A phenylalanine lies exposed on the β-sheet of this bacterial cold-shock domain (CSD) protein, with other aromatic rings beside it and charged side chains around the rim. That face is the target for an 82-residue helical minibinder.

Target sequence: MPTGTVKFFNTEKGYGFIANEDGSGDNFVHITALERAGMTTLNKDQRVSYDLETDQRGKTAAVNVQPA

Starting binder: GNLSVEELKKILMELIEIYTEDLSPKERRDLRRAARKVFSETGGRFKSLEEIAEKMVEKLPPDDRVFHQLVQIYNALKRRVQ

Computed backbone of the complex, before any changes:
């Protein structure tokens, strides 16, 4: 299961970036990805685990984000 | 990095052109406008490249398609300036 560190999360806009632990780049995260864990925001430098979901256009997002 | 402010801005605007092919004209306009505002407000002085993305996020309307492309633009920007 991928893990990474939150670079920033804008709670008002409902999204942010997570840097993959393996250094492969950053991923988009939307606030709806936090719902199953009962989280309402993420904090800078927070360590999280997640799935990566790729849509039909080849765009990848972090989903099902959990505390790591 | 020894990139000038103008070179950094030029690279960002180029990447916006490349990575917005599948976005609407309005979505492309929003990205260009956000980038220009960020550079205007900061004078091109950033602590890090992620600050650029973070500040652009503040200036964009909520639009998942735009934010997916912004992360790709940001990853490409990191590759170009390193």
């Amino acid at each position: 299961m991928p893990t990474g560190t939150v670079k920033f999360f804008n709670t008002e806009k409902g999204y942010g970036f997570i840097a993959n632990e393996d250094g492969s780049g950053d991923n988009f995260v939307h606030i709806t990805a936090l719902e199953r864990a009962g989280m309402t925001t993420l904090n800078k430098d927070q360590r999280v685990s997640y799935d990566l979901e790729t849509d039909q256009r080849g765009k990848t997002a972090a989903v099902n984000v959990q505390p790591a | 990095g020894n990139l000038s402010v103008e070179e950094l801005k030029k690279i960002l605007m180029e990447l916006i052109e490349i990575y917005t092919e599948d976005l609407s004209p309005k979505e492309r306009r929003d990205l260009r406008r956000a980038a220009r505002k960020v550079f205007s407000e900061t004078g091109g002085r950033f602590k890090s490249l992620e600050e650029i993305a973070e500040k652009m996020v503040e200036k964009l309307p909520p639009d998942d398609r735009v934010f997916h492309q912004l992360v790709q633009i940001y990853n490409a920007l990191k590759r170009r300036v390193q």

All structures and binding effects here are model predictions, not experimental findings.

The phenylalanine is target F17, flanked by F8, Y15 and F28. The binder covers these rings with A53, E54 and V57 from helix 3 and F67, H68, L70, V71 and Y74 from helix 4. At the edges, its E50 and K78 form salt bridges with target K7 and D26. Each binder mutant is built on and compared with the reference, the best design so far.

We begin with A53->Q and V71->G. A53 rests against target F8 and F17, and V71 against target F17, D26, N27 and F28. By the model, this mutant is far less likely to bind, and it cannot be placed reliably. Crowding at one position or a cavity at the other could be responsible.

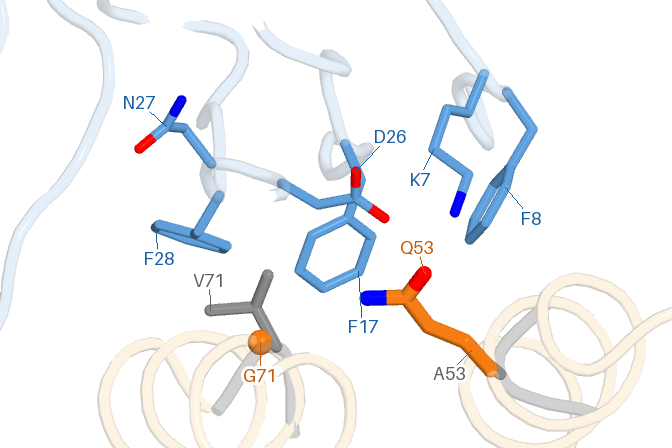
A53->Q and V71->G, with old side chains in gray, new ones in orange, and target residues, including F8, F17 and F28, in blue. In every panel, a dashed line is a polar contact in that particular model; the discussion ignores those that don't recur across predictions.

A53->Q now comes with R65->D, F67->I and H68->M in helix 4. R65 sits near the like-charged target R57, F67 touches target Y15 and F28, and H68 meets target F28, K59 and A61. The combination comes out behind in the prediction. Q53 hydrogen-bonds to target K7 and D65 pairs with target R57, but binder L70 and Y74 lose target F17, which may outweigh those gains.

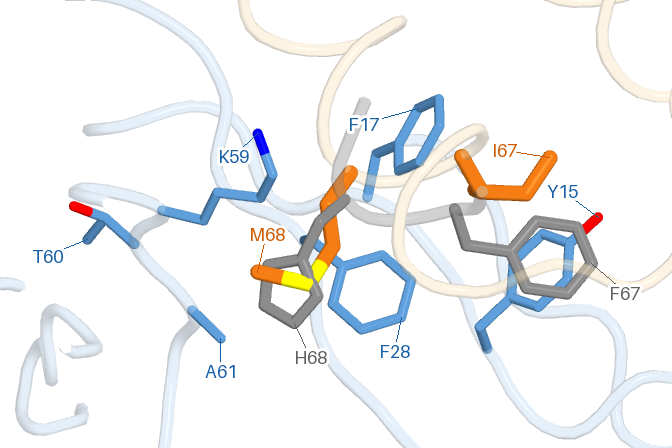
H68->M and F67->I near target Y15, F17, F28 and K59.

The next mutant combines K10->R in helix 1, P62->V and D63->N in the loop before helix 4, and H68->Q. Of the old residues, only H68 has steady contacts, with target F28, K59 and A61. The model finds this design more likely to bind, and it becomes the reference. V62 lies against target K13 and Y15, N63 grazes that tyrosine, and Q68 keeps target F28 while hydrogen-bonding to R57. R10 stays out of contact, so the loop packing and the new hydrogen bond are the likelier causes.

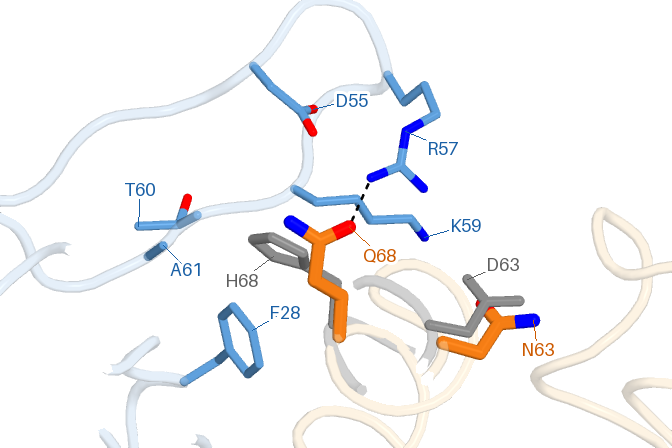
H68->Q and D63->N, with target F28, R57 and K59.

E58->Q removes a helix 3 charge that only brushes target N10 and K13. The prediction is essentially unchanged, and the reference stays. Glutamine makes the same glancing contacts, suggesting the charge matters little.

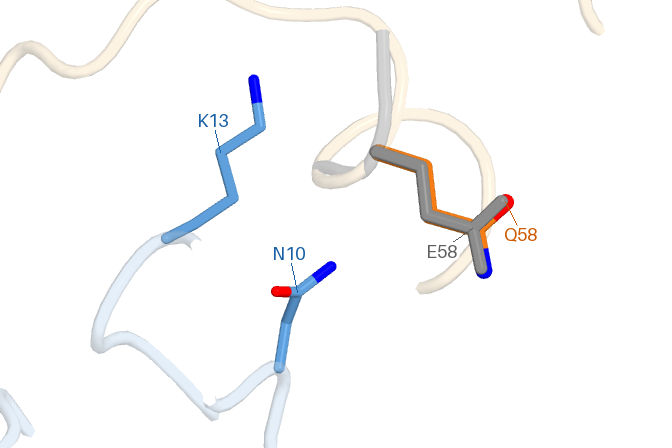
E58->Q beside target N10 and K13.

V62->D, Q69->T, V71->G and Y74->M come together. V62 touches target K13 and Y15, Q69 hydrogen-bonds to target K59, and V71 and Y74 both cover target F17 and D26. This mutant falls far behind in the prediction. D62 forms a salt bridge with target K13 and T69 keeps the hydrogen bond, but G71 hardly reaches target F17 and M74 has no steady partner. Lost nonpolar packing is a plausible cause.

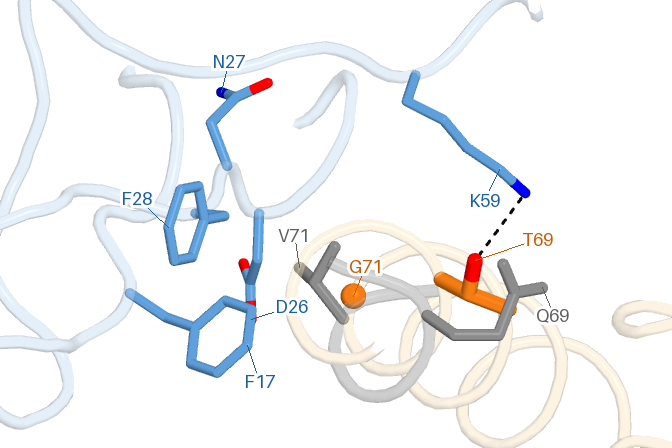
V71->G and Q69->T, with target F17, D26, N27, F28 and K59.

F67->I, on its own, replaces the ring lying against target Y15 and F28. It comes out ahead in the prediction and is carried forward. Isoleucine keeps both partners, while binder E58 gains a backbone hydrogen bond to target K13 and binder Q72 reaches target K59. The smaller side chain may let the surfaces settle together.

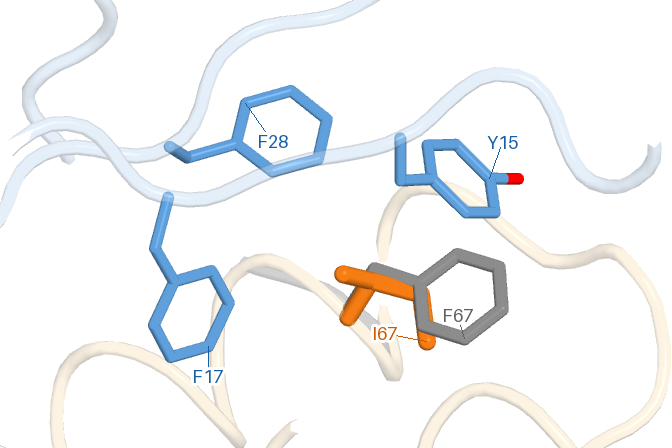
F67->I against target Y15, F17 and F28.

V71->G alone removes the side chain touching target F17, N27 and F28. Binding becomes far less likely, by the model. Glycine only skims target F28, the binder shifts, and its A53 loses target F8 and F17. The valine appears to hold both helices in register on the sheet, and glycine may also weaken helix 4.

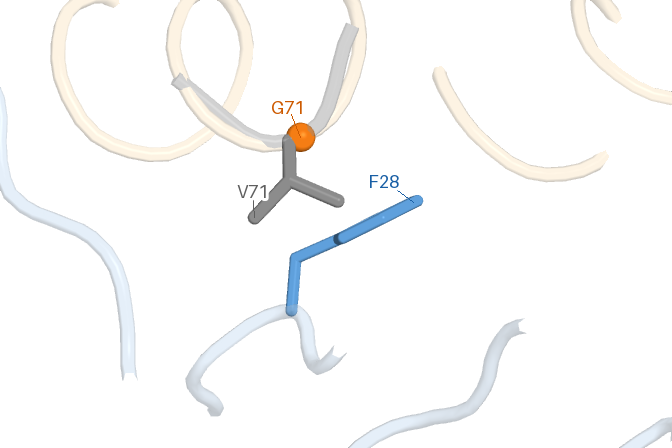
V71->G near target F28, with the old binder superposed on the new.

F46->I, N63->D, V71->G and Y74->M follow. Loop residue F46 has no steady target contact, N63 makes a backbone hydrogen bond to target Y15, and V71 and Y74 share target F17. The prediction puts this mutant far behind, with no dependable binding geometry. Glycine at 71 could account for that by itself, so we learn little about the others.

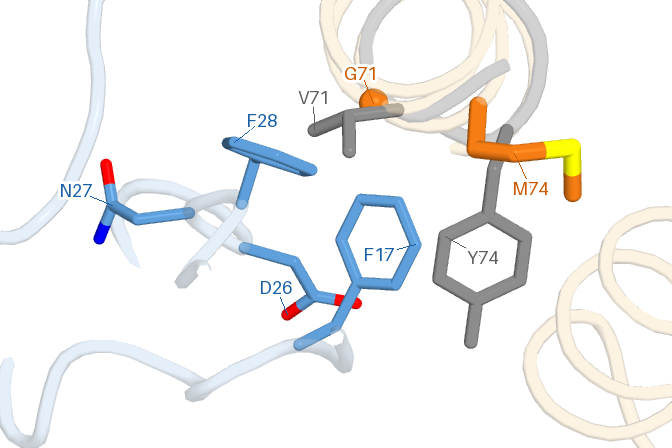
V71->G and Y74->M, with target F17, D26, N27 and F28.

R65->D by itself reverses the positive charge next to target R57. The model rates it about level with the reference, and it is not kept. A salt bridge to that arginine forms, but binder E58 and Q72 lose their links to target K13 and K59, perhaps cancelling the benefit.

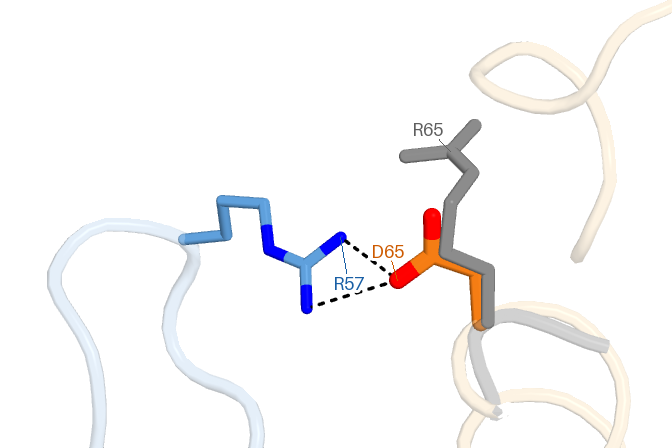
R65->D opposite target R57.

E54->I and L60->F change a glutamate lying against target F8 and a loop leucine whose backbone hydrogen-bonds to target K13. The pair is far less likely to bind, by the model. No trustworthy complex emerges, so contacts cannot tell us which mutation is responsible.

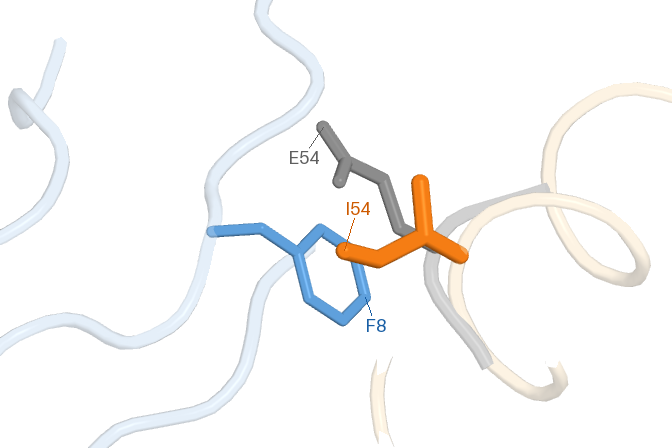
E54->I next to target F8.

R65->D returns with I67->M, changing the arginine near target R57 and the isoleucine on target Y15 and F28. Together they move ahead in the prediction and become the reference. D65 pairs with target R57, M67 keeps both rings, and binder Q68 and V71 pick up target K59 and D26, respectively. Since R65->D alone changes little, the flexible methionine probably makes the difference, either itself or in concert with the aspartate.

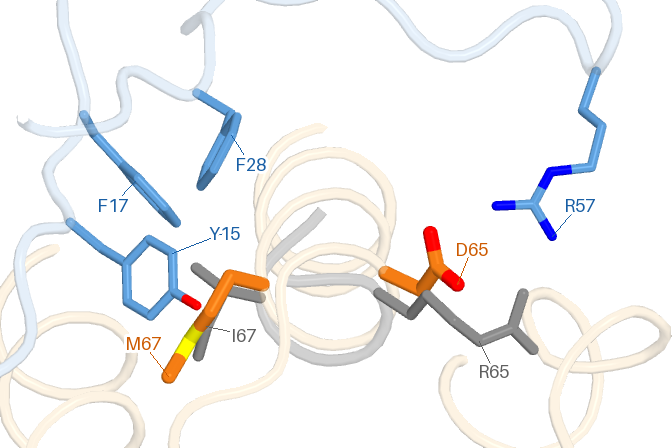
I67->M and R65->D, with target Y15, F17, F28 and R57.

K26->E reverses a charge on binder helix 2 that has no steady target partner. Predicted binding hardly moves, and the lysine stays. The glutamate finds no partner either, which likely explains the indifference.

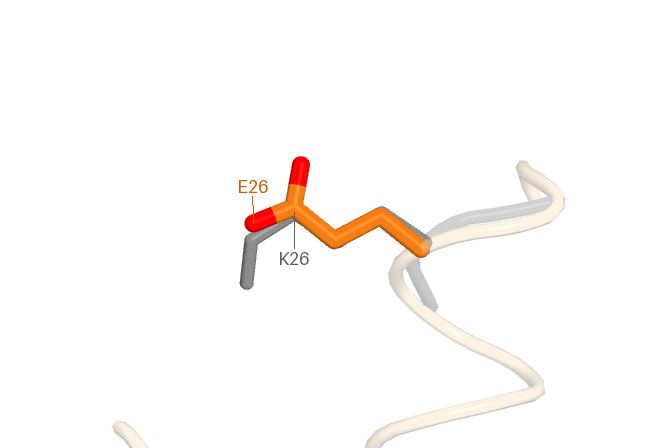
K26->E, with no target residue near enough to draw.

L60->Y puts a ring on the loop residue whose backbone bonds to target K13. By the model this mutant is more likely to bind, and it takes over as the reference. Y60 makes only the same backbone bond, but binder D64 now meets target F28 and K59, and binder D65 also pairs with that lysine. Some other contacts, including binder Q68 on target F28, disappear. The benefit seems indirect, perhaps through a reshaped loop.

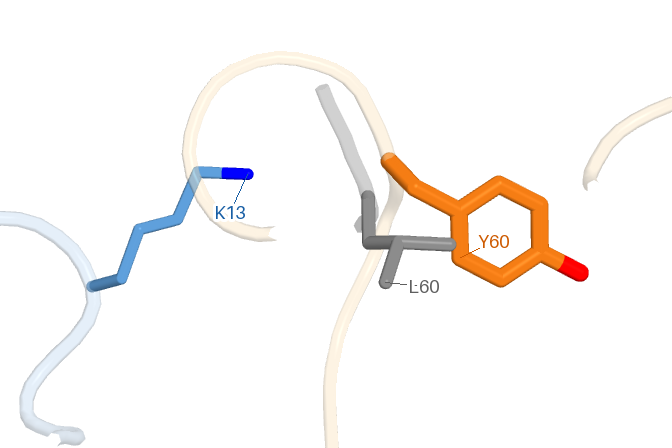
L60->Y beside target K13.

V71->A trims the valine that now touches target F17, D26 and N27. The mutant lands far behind in the prediction. Of those partners, alanine retains only F17. Because alanine suits a helix well, lost packing is a better common explanation for the alanine and glycine results than helix instability.

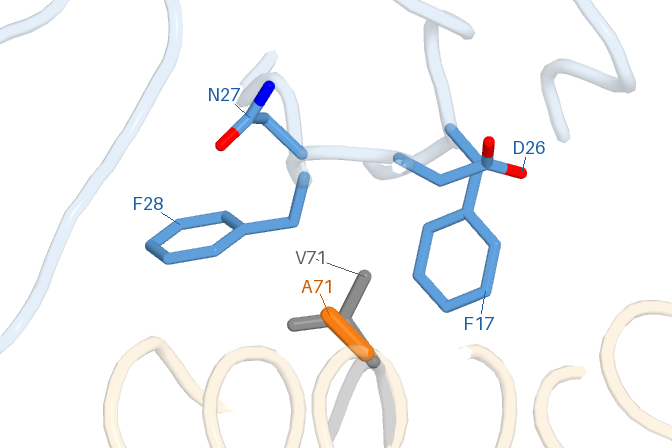
V71->A over target F17, D26, N27 and F28.

E54->T, V57->D, M67->V and K78->T span both interface helices. E54 and V57 share target F8, M67 covers target Y15, F17 and F28, and K78 pairs with target D26. The model makes binding far less likely and gives no reliable placement. A carboxylate at 57 against the aromatic face could be costly, though no single mutation can be blamed.

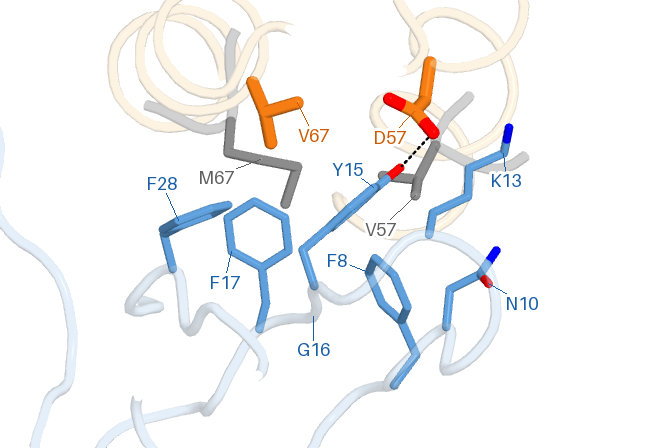
V57->D and M67->V, with target F8, N10, K13, Y15, F17 and F28.

E54->L changes only the glutamate resting on target F8. It trails far behind in the prediction, without a convincing complex. Leucine might seem a natural partner for a phenyl ring, yet it fares like the mutants carrying isoleucine or threonine here. Glutamate's unbranched stem or its charge may matter, but the contacts do not settle why.

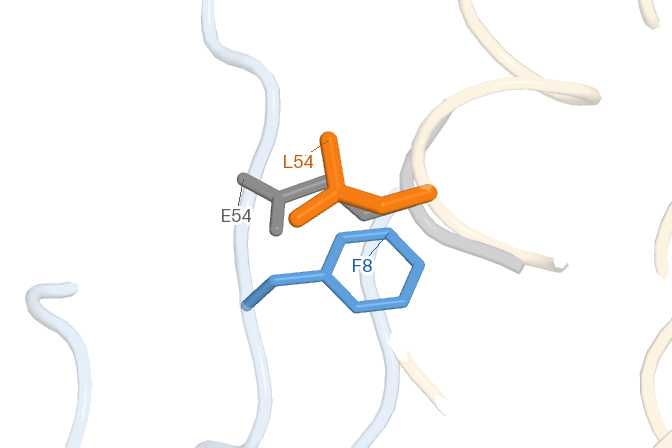
E54->L alongside target F8.

The best design is therefore the L60->Y mutant, far ahead of the start in the prediction and with a confidently modelled interface. It carries K10->R, L60->Y, P62->V, D63->N, R65->D, F67->M and H68->Q.

Final binder: GNLSVEELKRILMELIEIYTEDLSPKERRDLRRAARKVFSETGGRFKSLEEIAEKMVEKYPVNDDVMQQLVQIYNALKRRVQ

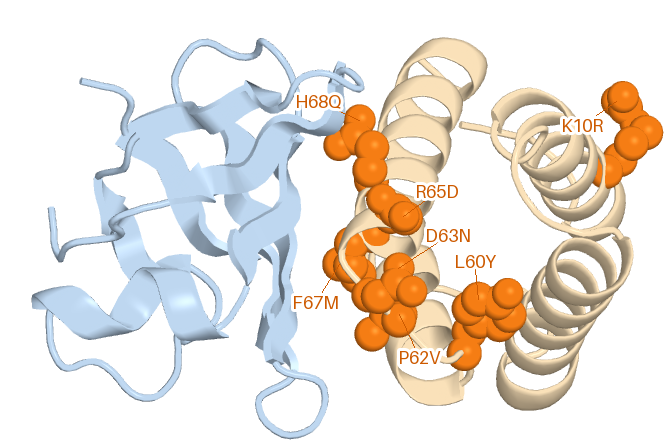
The final complex, with the target pale blue, the binder pale orange and side chains that differ from the start as orange spheres.

The predictions favor a binder that covers the target's aromatic face closely. Binder V71 over target F17 and binder E54 against target F8 are the best-supported requirements. At binder 67, facing target Y15 and F28, a nonaromatic hydrophobic side chain is preferred: isoleucine over phenylalanine, and methionine over isoleucine when D65 is present. Binder A53, V57, V62 and Y74 complete the cover, though none is tested alone, and tyrosine is favored over leucine at loop position 60.

Around the rim, the favored design sets E50 against target K7, D65 against target R57 and K59, and K78 against target D26, although an added salt bridge alone need not improve predicted binding. The changes to avoid are shrinking binder 71, making binder 54 hydrophobic and, less certainly, trading packing on the rings for polar contacts.